The target was the regulatory protein RecX from an unclassified gammaproteobacterium: MRRRRPDRRPRSEATAPDDPDAARLAALKLLNRRDYCAAELSARLAERGFAAPAAQAAIDGLVRERLVDDERFVEYYVRAHAERGQGPVRIAHELKELGVAQDLVERAVDASDGRWRERCVALRRRRFGEQPPSEWKERGRQARFLTYRGFSAEQVRAALGNDIGLDE

The starting design was an 81-residue minibinder: SPKKILAVLLEDYHNKRQLYIDLKNGTYKYDDDDDDGDLSDEDREKQRKMAIEYLENKLEIYEKLIEEQKKKVKEEEERQQ

Modelled complex:
């Protein structure tokens, strides 16, 4: 006979799962802690037991009031994560996983923007020093780090330098 | 209820206003949320300015909503005399 795991239950269950005003109050408490995009806030209300229509009505009201604003959320998210050394491929993926609309992600994170290349160069220099790597093993190590941070292959190549002397 | 909603709005407004004051005065203690700990002073100043601008926008929204919610609370109190 197995015991149920008590810590797998939601932190709280909704008292009135179909009540948009109760959903609104719950959403306001979540927003007190940090900003949310609409899709993430919807997921958090569902975890708390609110039915989708009640959660959506609450979110629609918060959007009209500007307490929820996906463009503001994305602008802040992109700038904060870029300043922490994350690249555009990772940032775009994370925003899509949160449920941000694809057209908004594409407008906010343009990987072809030369500023991403400059950020990749700066991150490499800050983490590994001014001198580009000359050895193949070290080039590979730095490339994997920059790729993990979410920079494109072109941005990584630019940060490592154009020295491919073995092929030329 | 209108009173519960007003209380939540006021709590969040108070917290954000205090953070805004701390950021403007330079008394905010930054968390080390940079894994490698090598943010430059210029990058930290950009983050401070971005946070101030964000908070100015949010505080203005909360001020409007609090005034609207106070009216709803007053109307409910008048109905119940």
């Amino acid at each position: 006979m197995r015991r149920r795991r008590p810590d797998r239950r939601p932190r709280s269950e909704a008292t009135a799962p179909d009540d948009p005003d109760a959903a609104r109050l719950a959403a306001l408490k979540l927003l007190n802690r940090r900003d949310y995009c609409a899709a993430e806030l919807s997921a958090r209300l569902a975890e708390r037991g609110f039915a989708a229509p009640a959660a959506q009505a609450a979110i629609d009201g918060l959007v009209r009031e500007r307490l929820v604003d996906d463009e503001r959320f994305v602008e802040y998210y992109v700038r904060a994560h870029a300043e922490r050394g994350q690249g555009p491929v990772r940032i775009a993926h994370e925003l899509k996983e949160l449920g941000v609309a694809q057209d908004l992600v594409e407008r906010a994170v343009d990987a072809s923007d030369g500023r991403w290349r400059e950020r990749c160069v700066a991150l490499r220099r800050r983490r590994f020093g001014e001198q580009p790597p000359s050895e193949w093993k070290e080039r590979g190590r730095q490339a994997r780090f920059l790729t993990y941070r979410g920079f494109s292959a072109e941005q990584v190549r630019a940060a490592l330098g154009n020295d491919i002397g073995l092929d030329e | 209820s209108p009173k519960k909603i007003l209380a939540v709005l006021l709590e969040d407004y108070h917290n954000k206003r205090q953070l805004y004051i701390d950021l403007k005065n330079g008394t905010y203690k930054y968390d080390d949320d940079d894994d490698d700990g090598d943010l430059s002073d210029e990058d930290r100043e950009k983050q401070r300015k971005m946070a101030i601008e964000y908070l100015e926008n949010k505080l203005e929204i909360y001020e409007k909503l609090i005034e609207e919610q106070k009216k709803k609370v007053k109307e409910e109190e008048e109905r119940q005399q």

The site was mostly helical. The binder's first helix lay against target Leu25, Leu28, Lys29 and Asn32. Its second helix ran from target Glu83 past Tyr76 to Leu67, and the loop between the two helices reached toward target Arg127 and Arg149.

All structures and changes in binding were predicted and scored by computer, not measured in the laboratory. Each trial began from the best design so far, called the parent.

## Trial 1: D33G and I61P

Binder Asp33, in the connecting loop, had no steady target contact, while Ile61, in the second helix, rested on target Arg66 and Leu67. With D33G and I61P, the design ranked worse. Pro61 kept only Arg66, and new contacts elsewhere, including a salt bridge from binder Glu60 to Arg66, did not compensate. Proline may have disturbed the helix, although the glycine could also have contributed.

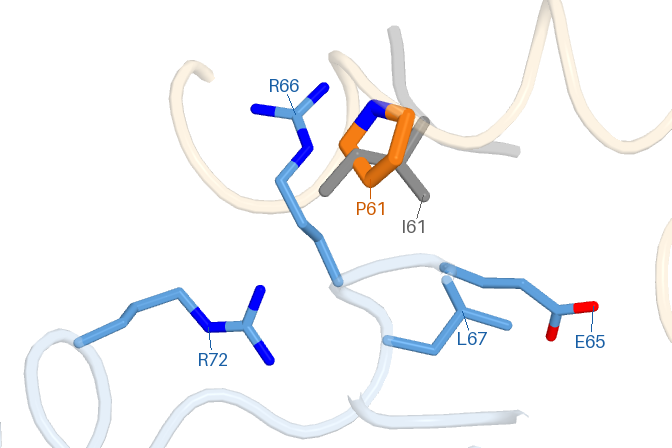
I61P is shown with target Glu65, Arg66, Leu67 and Arg72, with the old side chain gray, the new one orange and the target blue. In every panel, a dashed line is a polar contact in that particular model; the text goes by what most predictions agree on, which may be fewer bonds.

## Trial 2: I5K and L9E

I5K and L9E put charges on the first helix, where Ile5 had grazed target Arg24, Leu25 and Leu28, and Leu9 had grazed Leu28. The variant was far inferior by the score and could not be placed confidently on the target. Even light contact with these leucines probably called for nonpolar side chains.

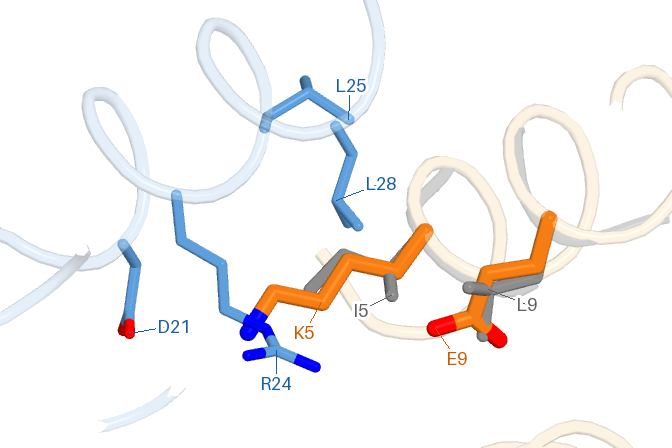
I5K and L9E are overlaid on the parent's pose, near target Arg24, Leu25 and Leu28.

## Trial 3: I61W

I61W enlarged the binder side chain lying against target Arg66 and Leu67. This substitution ranked worse, and no reliable complex emerged. Tryptophan is also hydrophobic, so its bulk or shape was the likely problem.

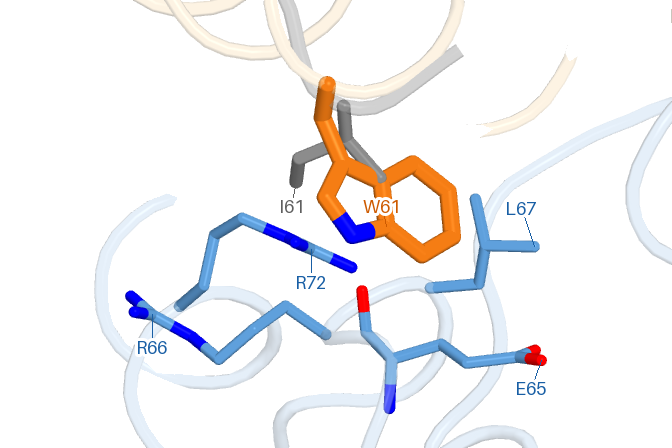
I61W is overlaid on the parent's pose, beside target Arg66 and Leu67.

## Trial 4: V8Y and K46R

Binder Val8 nestled among target Leu25, Leu28 and Lys29, and Lys46, in the second helix, touched target Glu83. Together, V8Y and K46R ranked far worse, leaving the binding mode uncertain. Tyrosine may have overfilled the valine's space, but its effect was not separated from the arginine's.

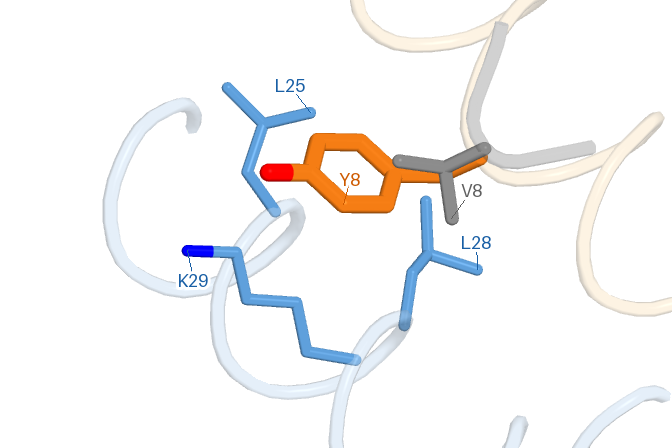
V8Y is shown among target Leu25, Leu28 and Lys29.

## Trial 5: K4R and L65R

K4R altered a first-helix contact with target Leu25, and L65R a second-helix contact with target Glu65 and Leu67. The result was inferior by the score, with no dependable placement. Putting a charge against Leu67 was a plausible cost, though either substitution could have mattered.

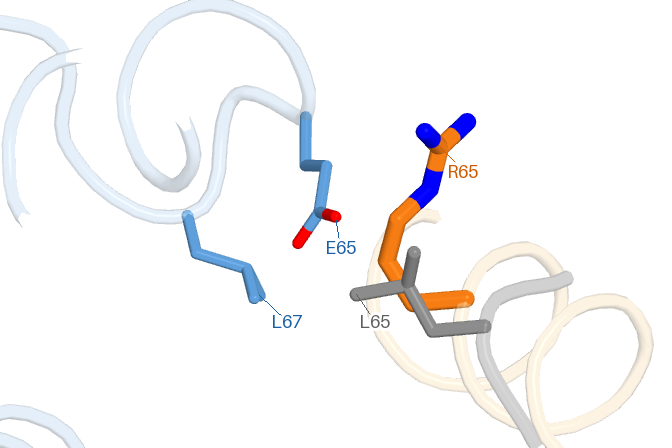
L65R is shown beside target Glu65 and Leu67.

## Trial 6: L39Y and K46Y

L39Y and K46Y introduced tyrosines near target Glu83, which the binder's loop residue Leu39 had brushed and Lys46 had pressed against. The pair ranked worse. Tyr39 lay against target Glu83 and Arg84, while Tyr46 kept Glu83 and hydrogen-bonded to target Arg79. These added contacts did not explain the decline.

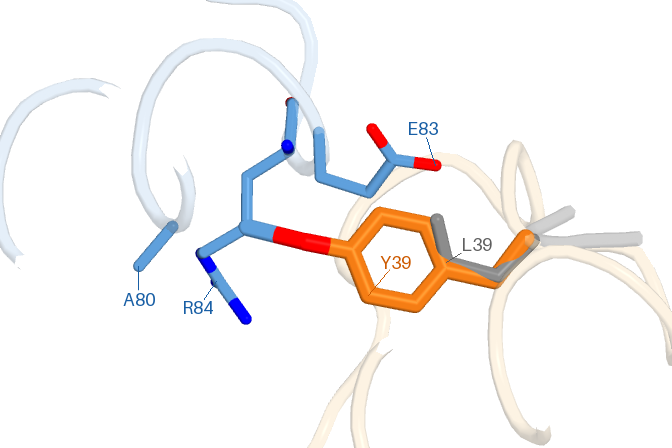
L39Y is shown with target Ala80, Glu83 and Arg84.

## Trial 7: S1M and K4E

S1M and K4E changed the binder's amino-terminal end, where Ser1 had no lasting contact and Lys4 touched target Leu25. The variant ranked better and became the parent. Met1 spread over target Asp21, Ala22 and Leu25, and Glu4 stayed on Leu25. Methionine probably extended the hydrophobic interface, while glutamate suits the start of a helix, so either may have helped.

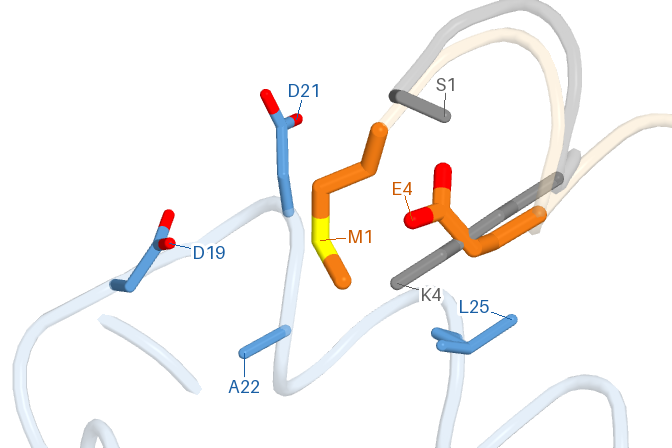
S1M and K4E are shown near target Asp21, Ala22 and Leu25.

## Trial 8: L9R, D35L and Y62F

Binder Leu9 now rested on target Leu28, the binder's own Asp35 grazed target Arg2 from the loop, and Tyr62, in the second helix, met target Leu67. Combining L9R, D35L and Y62F gave a design far inferior by the score. Its contacts could not be modelled with confidence. As in trial 2, a charge beside Leu28 was suspect, but neither trial isolated it.

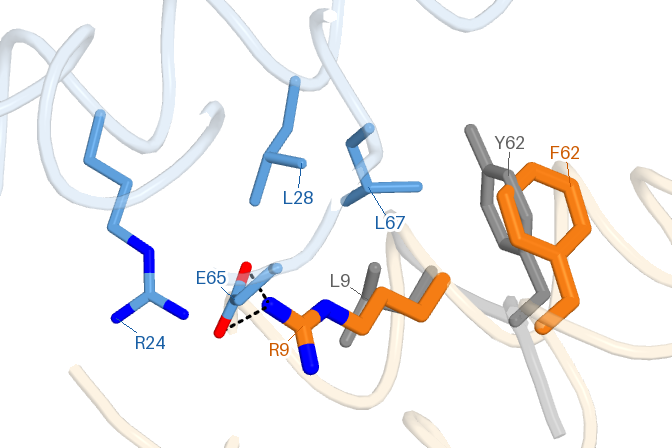
L9R and Y62F are shown with target Arg24, Leu28, Glu65 and Leu67.

## Trial 9: G37D, M50L and L65I

G37D changed a loop residue with no steady partner. M50L changed a second-helix residue lying on target Tyr76, Arg79 and Ala80, and L65I one lying on target Glu65 and Leu67. The combination was superior by the score, and all three were carried forward. Each position's contacts stayed the same, leaving the gain unexplained, though leucine may have fitted with less loss of flexibility than methionine.

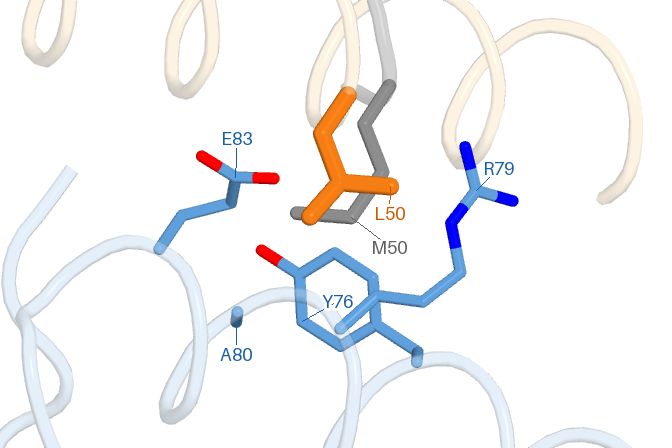
M50L is shown against target Tyr76, Arg79 and Ala80.

## Trial 10: K16Q, D36S and Y62F

In this parent, first-helix Lys16 skimmed target Leu31 and Asn32, loop residue Asp36 formed a salt bridge with target Arg84, and Tyr62 touched target Leu67. K16Q, D36S and Y62F together ranked far worse. Gln16 skimmed only Leu31, Ser36 lost the bridge, and Phe62 stayed on Leu67. The missing bridge may have mattered, as may the tyrosine hydroxyl, also removed in trial 8.

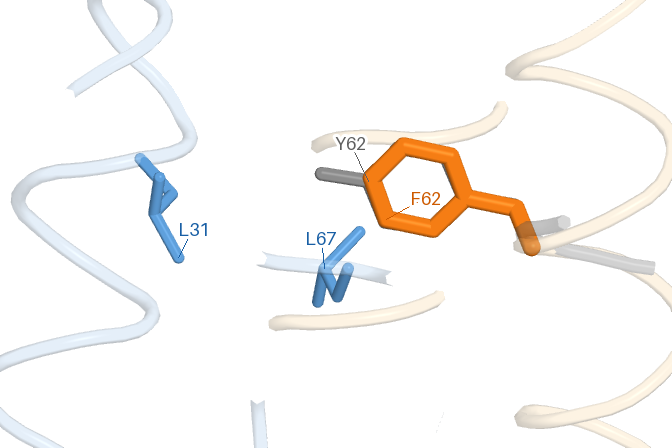
Y62F is shown with target Leu31 and Leu67.

## Trial 11: E53K

E53K reversed the charge of a second-helix residue that formed a salt bridge with target Arg79. The ranking hardly moved, and the parent was kept. Lys53 sat close to the like-charged Arg79, suggesting that the bridge had contributed little, perhaps because water screened the charges.

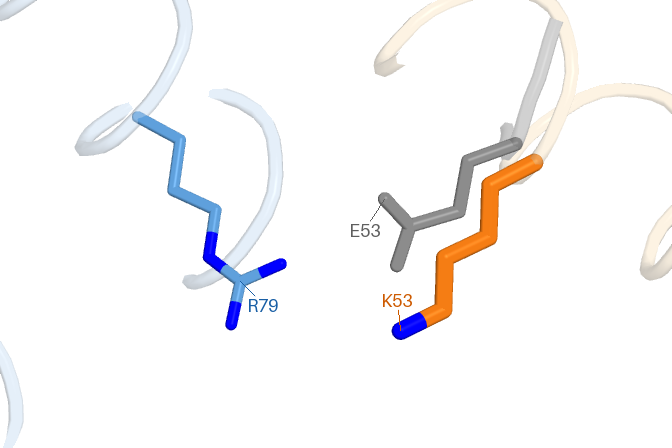
E53K is shown beside target Arg79.

## Trial 12: E53D, Y54Q and I65K

E53D, Y54Q and I65K all fell on the second helix. Glu53 had paired with target Arg79, and Ile65 had touched target Glu65 and Leu67. Tyr54 had lain against target Asp35, Arg72 and Tyr76, hydrogen-bonding to the aspartate.

By the score, the variant was far inferior. Asp53 scarcely reached Arg79, Gln54 retained only Tyr76, and Lys65 kept both neighbors. Since position 53 had tolerated charge reversal, the lost tyrosine or the new charge beside Leu67 seemed the likelier cause.

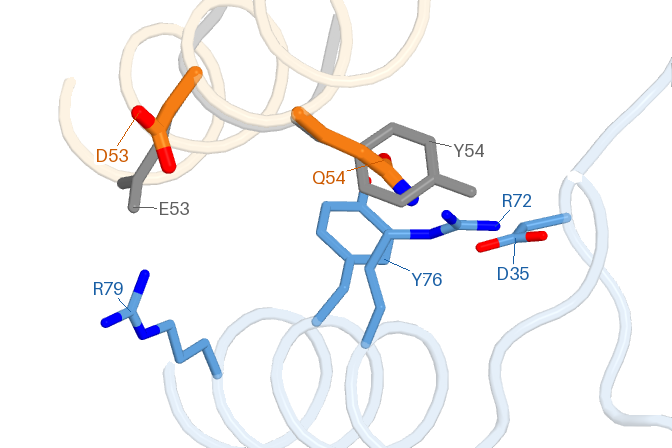
Y54Q and E53D are shown with target Asp35, Arg72, Tyr76 and Arg79.

## Trial 13: E53Y and K58R

E53Y replaced the partner of target Arg79, while K58R replaced a second-helix lysine that bridged to target Asp35 near the like-charged Arg72. The design ranked about level with the parent and was not adopted. Tyr53 made no steady contact, and Arg58 lay against Asp35 and Arg72. Either both salt bridges were dispensable or the new packing offset their loss.

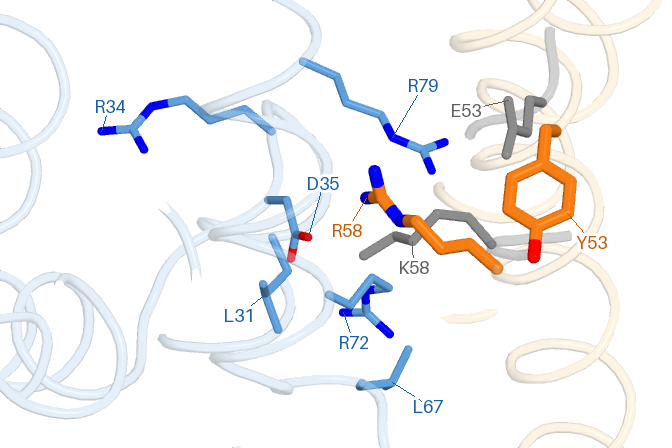
K58R and E53Y are shown with target Asp35, Arg72 and Arg79.

## Trial 14: D12N

D12N turned an acid into an amide where the first helix touched target Asn32. It ranked better and entered the parent. Asn12 kept that contact and hydrogen-bonded to the backbone of target Leu28. Binder Asn15 gained a hydrogen bond to Asn32, and Lys16 one to the backbone of target Leu31, although binder Asp36 lost its bridge to Arg84. Unlike charged aspartate, asparagine can donate a hydrogen bond to a backbone carbonyl, which probably helped seat the helix.

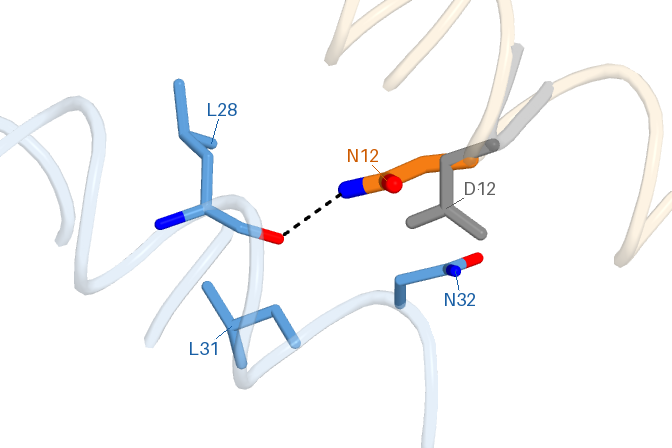
D12N is shown with target Leu28, Leu31 and Asn32.

## Trial 15: V8F, D31W and I65F

V8F, D31W and I65F added aromatic bulk. Binder Val8 had touched target Leu25, Leu28 and Lys29, loop residue Asp31 had no regular partner, and Ile65 had touched target Glu65 and Leu67. The variant ranked far worse. Trp31 reached target Arg84, binder Asp36 regained its bridge, and Phe65 added target Arg24, but Phe8 lost Leu28 and Met1 lost Ala22. A ring at position 8 may have displaced the first helix, an inference consistent with trial 4 but never tested alone.

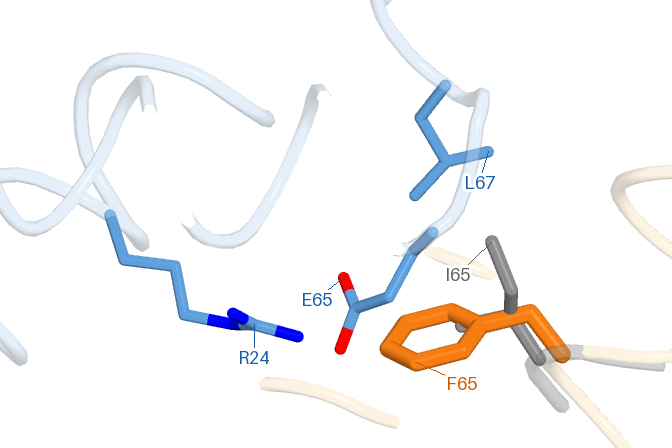
I65F is shown with target Arg24, Glu65 and Leu67.

## Trial 16: I65L

I65L restored the binder's original residue against target Glu65 and Leu67. The score was essentially unchanged, so the parent kept isoleucine. Leucine made the same contacts, suggesting that the gain in trial 9 owed more to G37D, M50L or both.

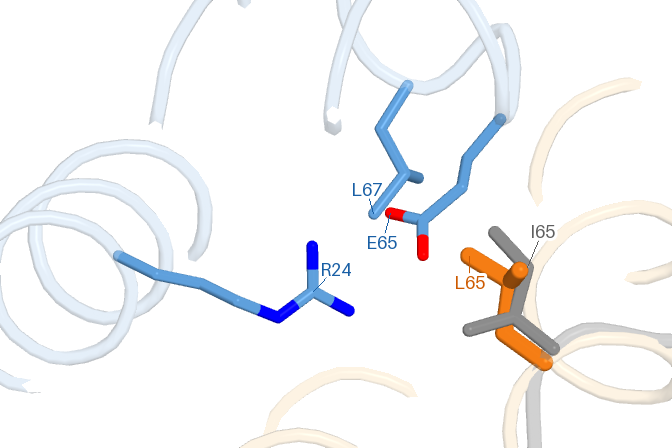
I65L is shown with target Arg24, Glu65 and Leu67.

## Trial 17: D36Y, D38N and E53Q

D36Y, D38N and E53Q removed three binder charges. Asp36 had grazed target Arg84 and Arg149, and Glu53 had paired with target Arg79. Asp38, in the loop, had touched target Leu123, bridged to Arg127 and Arg149, and hydrogen-bonded through its backbone to Arg126.

The variant roughly tied with the parent, which was retained. Asn38 kept only the backbone bond, while Tyr36 brushed Arg84 and Gln53 brushed Arg79. These salt bridges apparently added little to predicted binding.

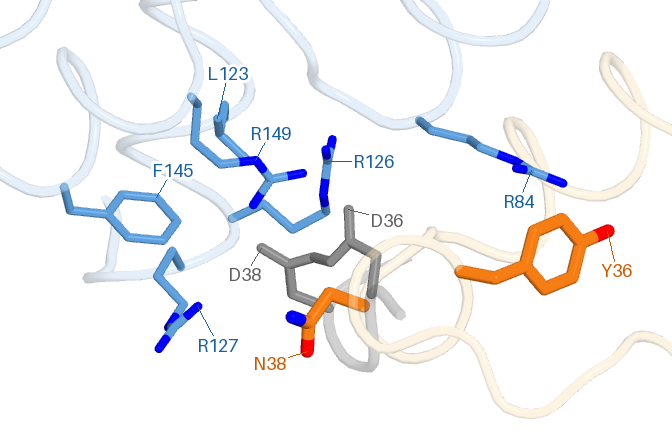
D38N and D36Y are shown with target Arg84, Leu123, Arg126, Arg127 and Arg149.

## The final design and the target's preferences

The best design came from trial 14, carried S1M, K4E, D12N, G37D, M50L and L65I, and ranked far better than the start: MPKEILAVLLENYHNKRQLYIDLKNGTYKYDDDDDDDDLSDEDREKQRKLAIEYLENKLEIYEKIIEEQKKKVKEEEERQQ

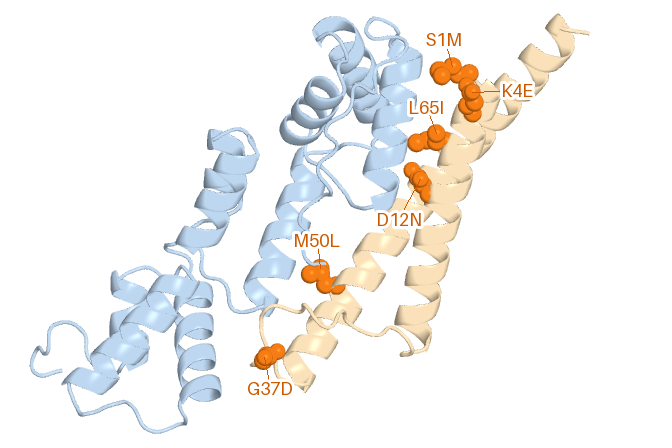
The final complex is shown with the target pale blue, the binder pale orange and the side chains changed from the start as orange spheres.

In the confidently predicted complex, the two helices appeared to carry the interface. On the first, the predictions favored nonpolar Ile5, Val8 and Leu9 against target Leu25 and Leu28, extended by Met1 in combination with Glu4. The clearest single preference was an amide at position 12, able to hydrogen-bond to the target backbone.

On the second helix, they favored Leu50 and Tyr54 around target Tyr76, with Ile61, Tyr62 and either isoleucine or leucine at 65 around target Leu67. Salt bridges from binder positions 38 and 53 seemed optional.

The predictions argued against tryptophan at binder position 61. Less certainly, because the substitutions came in groups, they also disfavored proline there, aromatic rings at 8, charges at 5, 9 or 65, and the loss of Tyr54 or Tyr62. Overall, they favored close-fitting nonpolar side chains and well-placed hydrogen bonds over added bulk.